# Fitting a nanobody to a molybdenum transporter's binding protein

The target is the substrate-binding protein of a molybdenum ABC transporter from Bacillota. The binding site spans strands, helices and nearby loops, and mixes hydrophobic side chains with polar and charged ones.

Target sequence: MKHIFTFCISIVLLSGCSMSDEEQLFEKPAEQNKILVAADSSLTDVLPELISRFEEQQPTISVDIIFASSGQLAGNIQQGAPVDLFLSANKEWTDTLEKEGLIVKKSQESFAHNRLVLISHPTNKLQLSNLKDLQQKSFEKLVLGDPVNVTAGDYAQKAFQSSEINLWDKLKNKTIDVKDIADIINHVNEHKRALGVVYASDAYENEQVNIVHEIDKTLHPPIIYETGITSYSTNHHDAKVLTDFLSSKQAAKTFKEYGFVE

Starting nanobody (VHH) sequence: QVQLVESGGGLVQPRGSLRLSCAASGFTSSIWEMSWYRQAPGKEREMVSTILPIIGFTNYSDSVKGRFTISRDNAKNTVYLHMNSLKPEDTAVYYCNAKSTKGNPWGQGTQVTVSS

A model of the two together, with the target as the first chain:
């Protein structure tokens, strides 16, 4: 048997030795429910601020965060990772997990959007009016996130592969893949003739880069950030409270301050 | 502030084994990824292995898959790199890295030398 304690209750100070099963209980702080959030790595700057604010408003909830690409996190969930809430930069992954029964039905909420931008060194004032014109421009290397490991790289690949652009294969010899958005920014900051593709939020008010071109949103699937509460979670209520916070007008204001699109 | 201390490097024969340790301190609950990198003389630093300590999921570079294993002891805030079937090409300084909301520090490195 038998007595499984899934939750500890606030402790009351008791006295009395003839009722010896009323042990001396010490006062404890109120217990917090912990939830584990798996979030796309594009959220590494904004989400900690949002979570800090959430925890101030919801002091009984404590949030741990893991960051990786949306595809990697979806794969971890498919393999049984004990995540409560998934924050994807790709609606395809939340849809896939829901279809597989791994996301609670009706727990998907869109909470932010993003765009792709082409960047350069801040002193390189190259400007493009159309992404397809890139093939006529002189540059050293095009630095992308690895499409397998970096969600923005996957979106970038789709934009360059689009039938309207059709530059992916033509630029392969000048393309280098990196595993981290920070590496893209560092490379263009170190190499005045390099170009890179990052999210608009990565370039927003960033003095280390010049925005060369805002990539037409029709060239790739929409970059929609979407929640999903996993079927593994025993904390559906708390995950829902966080979902509602992330979808709120207060959160939208913070996303805008970090260069995300509404 | 997160701080990292590596240990366990040394001189080893080919096909030998070593275990590296990376102990984390300071704000360790903010760490969401820990990694081993290595740098051979005259080469760029390269990723060897990563772990997401909270959920235990791991990744490896192709050059070490099947020979190296990353593991964790969350109670000690320590990750390990178990290195088997060592080759002279594995000779490098091995660095630990953490990604956290309080910074992405590097350790000072530990030398691994595989005799040729």
């Amino acid at each position: 048997m038998k007595h499984i304690f899934t939750f500890c209750i606030s402790i009351v100070l008791l006295s009395g030795c003839s009722m010896s099963d009323e042990e001396q209980l010490f006062e404890k702080p109120a217990e917090q429910n912990k939830i584990l959030v798996a979030a796309d790595s594009s959220l590494t700057d904004v989400l900690p601020e949002l979570i800090s604010r959430f925890e101030e408003q919801q002091p009984t909830i404590s949030v741990d965060i893991i960051f990786a690409s949306s595809g990697q996190l979806a794969g971890n969930i498919q393999q049984g990772a004990p995540v409560d809430l998934f924050l994807s930069a790709n609606k395809e992954w939340t849809d896939t997990l829901e279809k597989e029964g791994l996301i609670v039905k009706k727990s998907q909420e869109s909470f932010a959007h993003n765009r792709l931008v082409l960047i350069s060194h801040p002193t390189n004032k190259l400007q493009l009016s159309n992404l397809k014109d890139l093939q006529q421009k002189s540059f050293e290397k095009l630095v992308l996130g690895d499409p397998v490991n970096v969600t923005a790289g996957d979106y970038a690949q789709k934009a360059f592969q689009s039938s309207e652009i059709n530059l992916w294969d033509k630029l392969k010899n000048k393309t280098i893949d990196v595993k981290d958005i920070a590496d893209i920014i560092n490379h263009v900051n170190e190499h005045k003739r390099a170009l890179g593709v990052v999210y608009a939020s990565d370039a927003y008010e960033n003095e280390q880069v010049n925005i060369v071109h805002e990539i037409d949103k029709t060239l790739h699937p929409p970059i929609i950030y979407e929640t999903g509460i996993t079927s593994y979670s025993t904390n559906h209520h708390d995950a829902k409270v966080l979902t509602d916070f992330l979808s709120s007008k207060q959160a939208a204001k913070t996303f805008k301050e970090y260069g995300f699109v509404e | 502030q997160v701080q990292l201390v590596e240990s366990g490097g040394g001189l080893v024969q080919p096909r030998g084994s070593l275990r590296l340790s990376c102990a984390a301190s300071g704000f360790t609950s903010s760490i969401w990824e820990m990694s081993w990198y290595r740098q051979a003389p005259g080469k760029e630093r390269e990723m060897v292995s990563t772990i997401l300590p909270i959920i235990g999921f791991t990744n490896y570079s192709d050059s070490v898959k099947g020979r190296f294993t990353i593991s964790r002891d969350n109670a000690k805030n320590t990750v390990y790199l178990h290195m088997n079937s060592l080759k002279p090409e594995d000779t490098a300084v091995y660095y630990c890295n953490a990604k956290s909301t309080k910074g992405n520090p590097w350790g000072q490195g530990t030398q691994v030398t595989v005799s040729s």

Numbering runs sequentially along each chain, without an antibody scheme. Target residues are always marked as such, and all others belong to the nanobody. Every structure and binding outcome here is computed, with nothing measured in the lab.

In the starting model, all three binding loops reach the target: CDR1 through W32, CDR2 through I54, I55 and F57, and CDR3 through K99 and T101. Each variant is built from, and compared with, the best design so far, called the working design.

## CDR2 across the strands and helix

What does F57P do to the starting design?

Prediction: Computed binding goes down sharply. F57 rests against target N76, Q79 and A81, whereas the proline variant cannot be placed reliably on the target. Proline restricts the backbone and removes its amide hydrogen, so it may distort this end of CDR2.

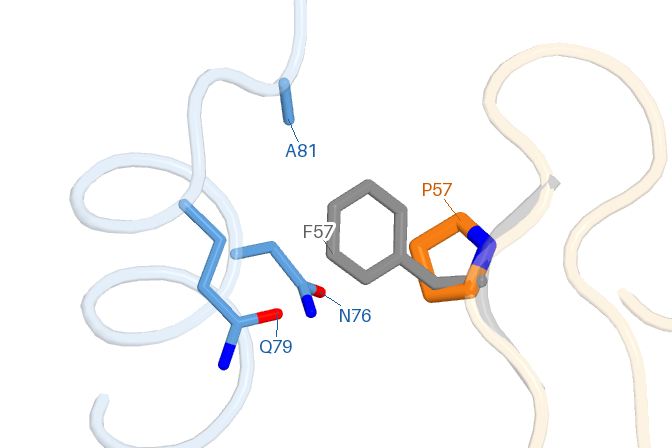
F57P beside target N76, Q79 and A81, with the old side chain in gray, the new one in orange and target residues in blue. In every panel, a dashed line is a polar contact in that particular model; the text counts only contacts that most of the models share.

How does I54V fare?

Prediction: The modelled interface deteriorates badly. I54 lies against target L36 and I66, both hydrophobic strand residues, and with valine no convincing binding mode emerges. Being one carbon smaller, valine may fall short of that surface.

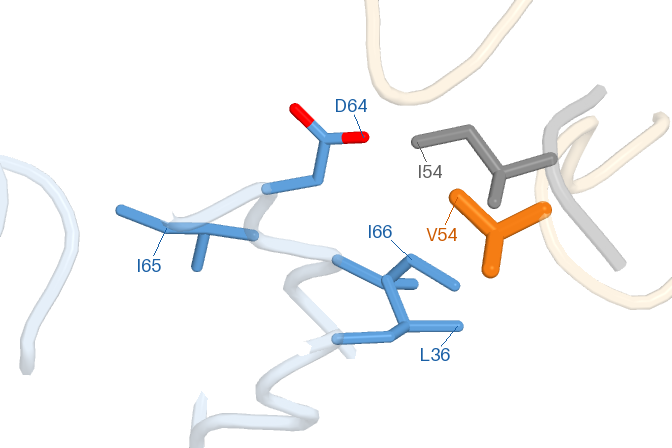
I54V with target L36, D64, I65 and I66.

What happens when L52G is paired with N59T?

Prediction: Computed binding falls steeply. L52 only grazes target F67, Q72 and N76, and N59 just brushes target Q72, yet the variant has no dependable docking position. Such light contacts explain little. Glycine might loosen the loop, but either substitution could be responsible.

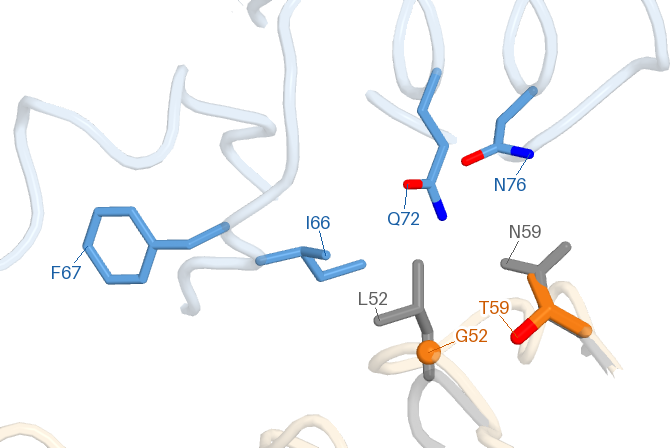
L52G and N59T with target I66, F67, Q72 and N76.

What comes of I55L, an exchange of isomers?

Prediction: The modelled interface gets much worse. I55 sits among target I66, N76 and P82, where strand, helix and loop meet, and leucine leaves the complex uncertain. The two side chains have the same size but branch at different carbons, which suggests that shape matters here.

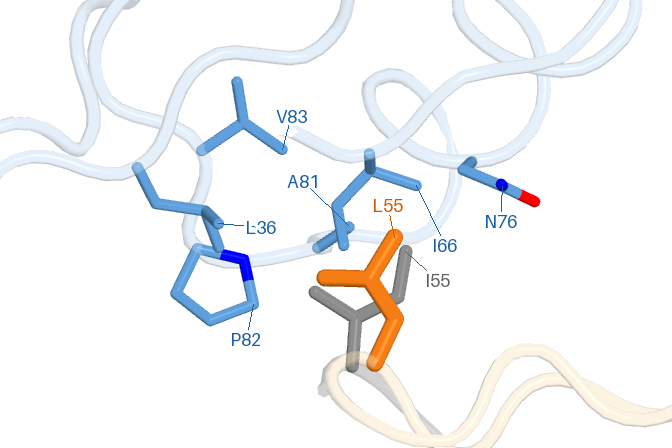
I55L among target L36, I66, N76 and P82.

## CDR1 and CDR2 around target I66

How does CDR1 respond to W32L?

Prediction: Computed binding drops a long way. W32 covers target T44, I66 and F67, while the leucine variant finds no clear seat. Leucine is still hydrophobic, but it probably cannot replace a flat aromatic face beside target F67.

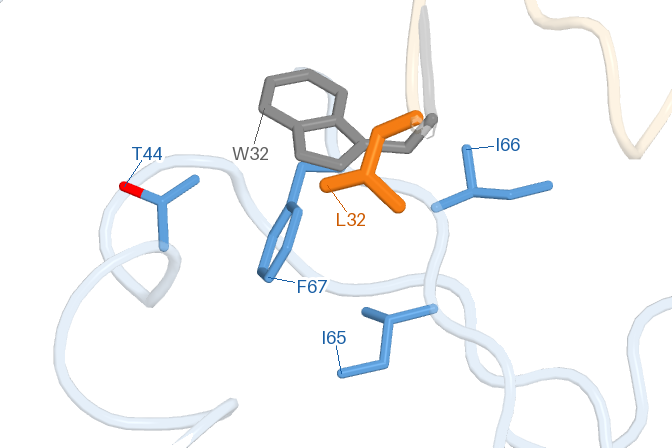
W32L with target T44, I66 and F67.

Back in CDR2, what is the effect of I55F?

Prediction: The modelled interface deteriorates severely. The contacts of I55 with target I66, N76 and P82 give way to an unreliable placement. A rigid phenyl ring may be too bulky, or simply ill-shaped, for this junction.

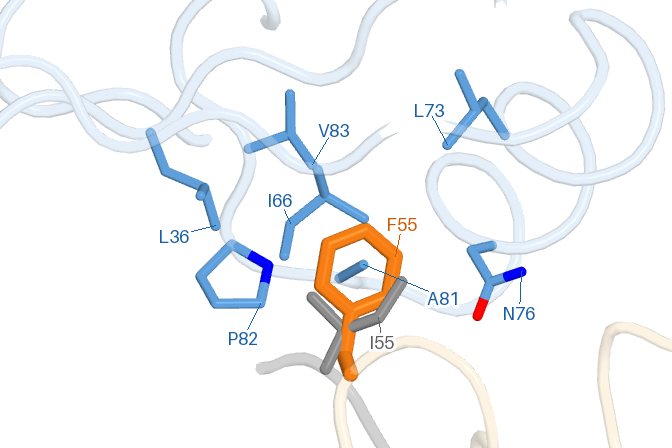
I55F among target I66, L73, N76 and P82.

What do L52E and F57I do together?

Prediction: Computed binding goes down. The nanobody docks differently, with E52 lying against target I66 where leucine made only glancing contacts nearby. I57 merely skims target Q72, giving up the hold of F57 on target N76, Q79 and A81. The new arrangement seems to fit less well, though neither substitution can be blamed alone.

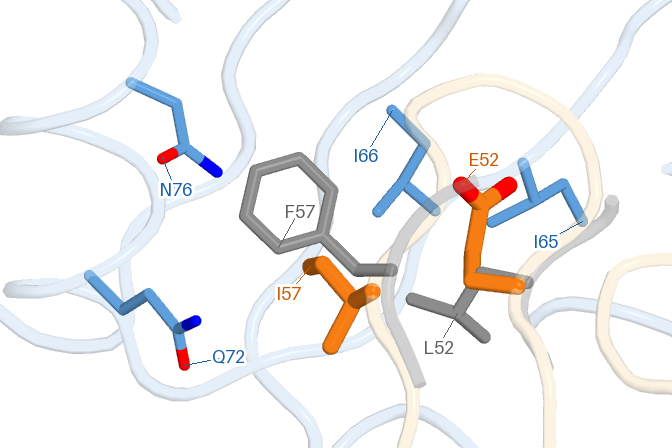
L52E and F57I with target I65, I66, Q72 and N76.

Where does combining W32Y with I54K lead?

Prediction: The modelled interface improves, and both substitutions enter the working design. The nanobody shifts, and Y32 keeps the aromatic contact with target F67 while losing those tryptophan made with target T44 and I66.

Where I54 touched target L36 and I66, K54 lies along target D64 and I66, forms a salt bridge with that aspartate, and hydrogen bonds to the backbone of target I65. Lysine plausibly suits this strand because its carbon chain can cover hydrophobic surface while its charged tip reaches polar partners. The gain nevertheless belongs to the pair, since neither is tested alone.

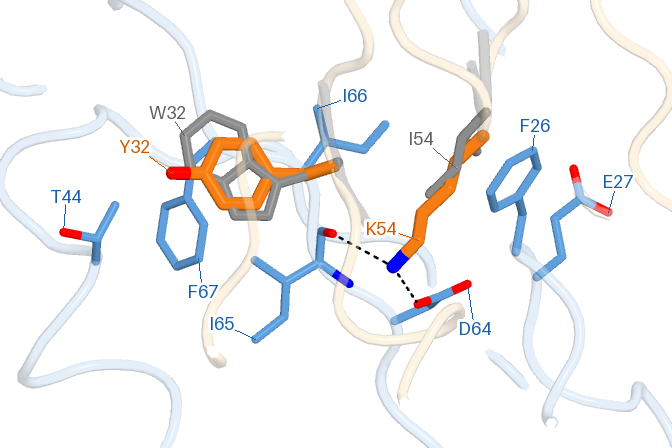
W32Y and I54K with target T44, D64, I65, I66 and F67.

## CDR3

What does N104D change?

Prediction: Computed binding goes down dramatically. N104 has no consistent contact with the target, yet aspartate leaves the docking uncertain, so direct contacts do not explain the result. The added negative charge might disturb CDR3 or be repelled by target D180.

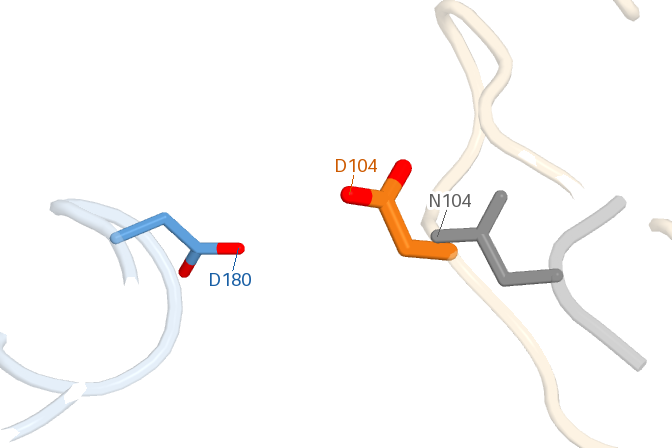
N104D with target D180.

## CDR1 and the middle of CDR2

How do F27H and K54R fare as a pair?

Prediction: The modelled interface becomes far poorer. F27 makes no lasting target contact, whereas K54 engages target D64, I65 and I66, and the variant has no trustworthy placement. Arginine keeps the charge, but its broader tip may fit differently. Histidine could equally unsettle CDR1.

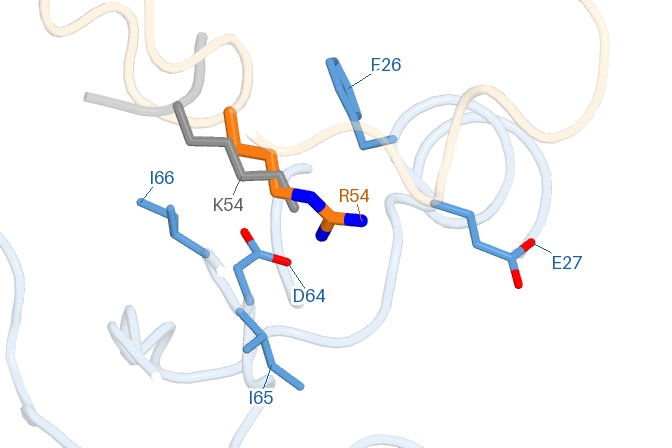
K54R with target D64, I65 and I66.

What follows from I55D?

Prediction: Computed binding plunges. Isoleucine's neighbors include hydrophobic target I66 and P82, and with aspartate the model settles on no clear complex. Burying a charge there would probably cost favorable contacts with water and offer little in return.

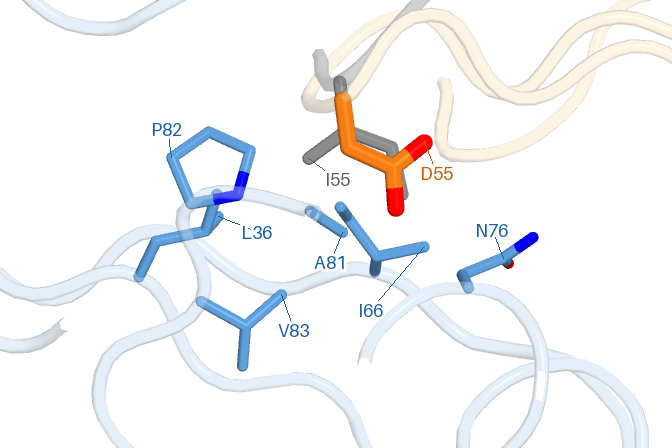
I55D among target L36, I66, N76 and P82.

What about Y32F together with P53S?

Prediction: The modelled interface deteriorates greatly. Y32 leans on target F67 and P53 has no persistent target partner, but after the change the nanobody's position is in doubt. The lost hydroxyl could matter, as could a more flexible CDR2, and this variant cannot separate them.

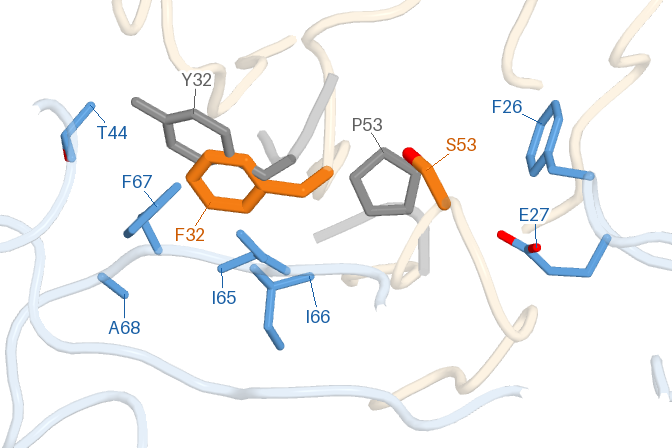
Y32F and P53S with target F26, T44, I66 and F67.

How does K54F compare with the working design?

Prediction: Computed binding is much lower. The variant has no well-defined binding mode, and phenylalanine can supply neither the salt bridge to target D64 nor the hydrogen bond to target I65. Since uncharged isoleucine supports a complex in the starting design, the ring's shape may matter as well as the lost charge.

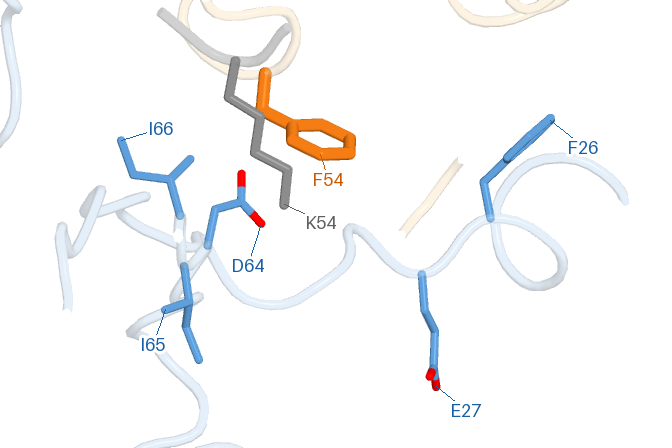
K54F with target D64, I65 and I66.

## The flanks of CDR2

What difference does F57T make?

Prediction: Computed binding stays about level, so the working design keeps F57. In place of the ring's contacts with target N76, Q79 and A81, threonine touches target N76 and hydrogen bonds to it. The nanobody also shifts, bringing K54 against target L36 and I55 against target A81. These gains may offset the loss of the ring.

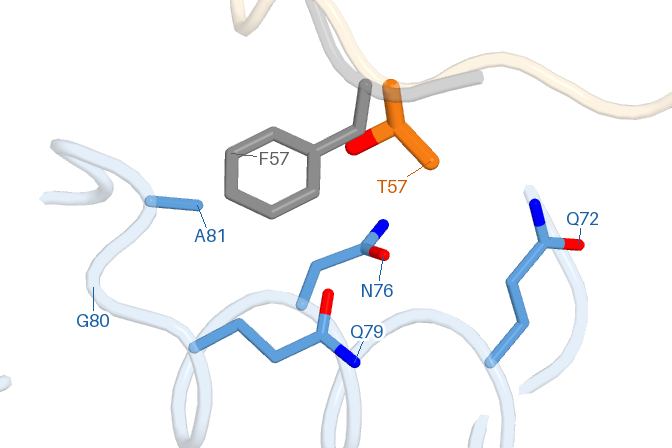
F57T with target Q72, N76, Q79 and A81.

What is the result of L52I?

Prediction: The modelled interface worsens sharply. In the working design L52 rests on target I66, but the isoleucine variant cannot be docked with confidence. Moving the branch closer to the backbone may spoil that fit or alter the loop.

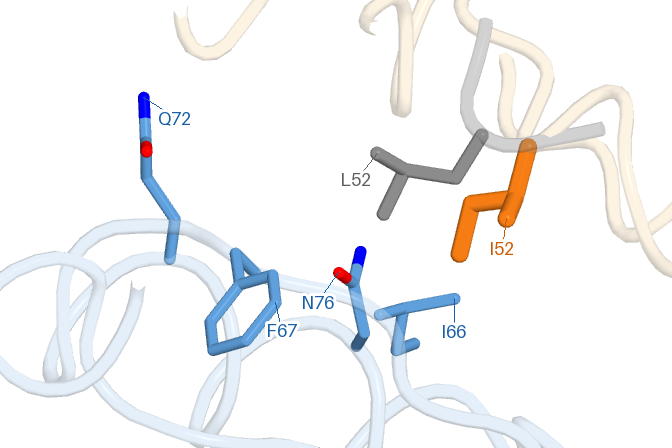
L52I with target I66, F67, Q72 and N76.

One residue along, what does P53T do?

Prediction: Computed binding goes down by a wide margin. Neither proline nor threonine contacts the target consistently, but the nanobody moves. I55 gains a contact with target L36, while K54 loses its salt bridge to target D64, its hydrogen bond to target I65 and its contact with target I66. Proline appears to act indirectly, shaping the loop that presents K54.

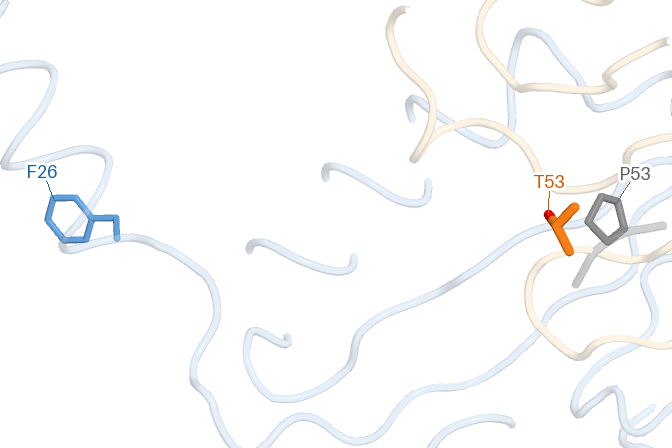
P53T with target F26.

How does the interface respond to F57A?

Prediction: Computed binding goes up, and A57 joins the working design. Alanine only brushes target N76, where phenylalanine lay across target N76, Q79 and A81. As the nanobody shifts, I55 gains contact with target A81, and K54 loses its hydrogen bond to the backbone of target I65.

A small side chain may let CDR2 settle more comfortably, without proline's backbone constraint. However, F57T gives I55 the same new contact without a clear gain, so the contacts explain this only in part.

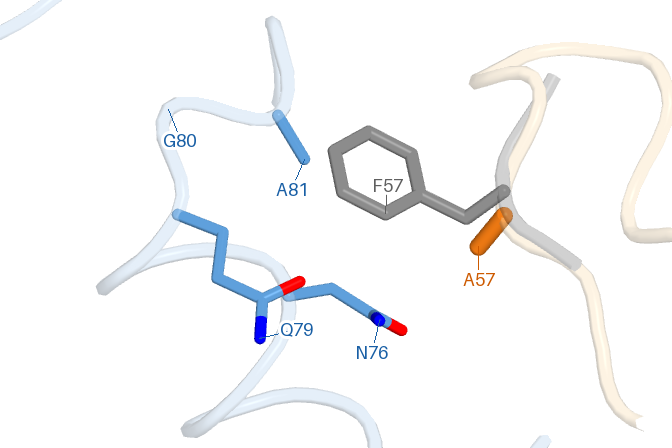
F57A with target N76, Q79, G80 and A81.

## The whole interface

The best design overall carries W32Y, I54K and F57A. Its complex is predicted with confidence, and its computed binding is far above that of the starting nanobody.

Final sequence: QVQLVESGGGLVQPRGSLRLSCAASGFTSSIYEMSWYRQAPGKEREMVSTILPKIGATNYSDSVKGRFTISRDNAKNTVYLHMNSLKPEDTAVYYCNAKSTKGNPWGQGTQVTVSS

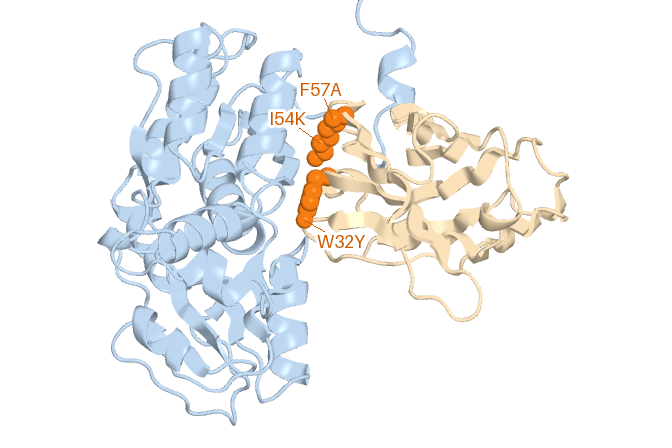
The final complex, with the target in pale blue, the nanobody in pale orange and the side chains from W32Y, I54K and F57A as orange spheres.

The predictions favor a binder centered on target I66, which Y32, L52, K54 and I55 all touch, while T101 in CDR3 rests on target P48. Position 32 appears to want an aromatic ring beside target F67, and does best as tyrosine paired with K54. That lysine lies along target L36 and I66 and forms a salt bridge with target D64. Position 55 prefers isoleucine, fitted among target I66, N76, A81 and P82. Around this core, the models favor leucine at 52, proline at 53 and a small alanine at 57.

The predictions argue against proline at 57, leucine at 32, valine or phenylalanine at 54, phenylalanine at 55, and aspartate at 55 or 104. They also discourage exchanging leucine and isoleucine at 52 or 55, where this target appears to want a particular side-chain shape as well as hydrophobicity.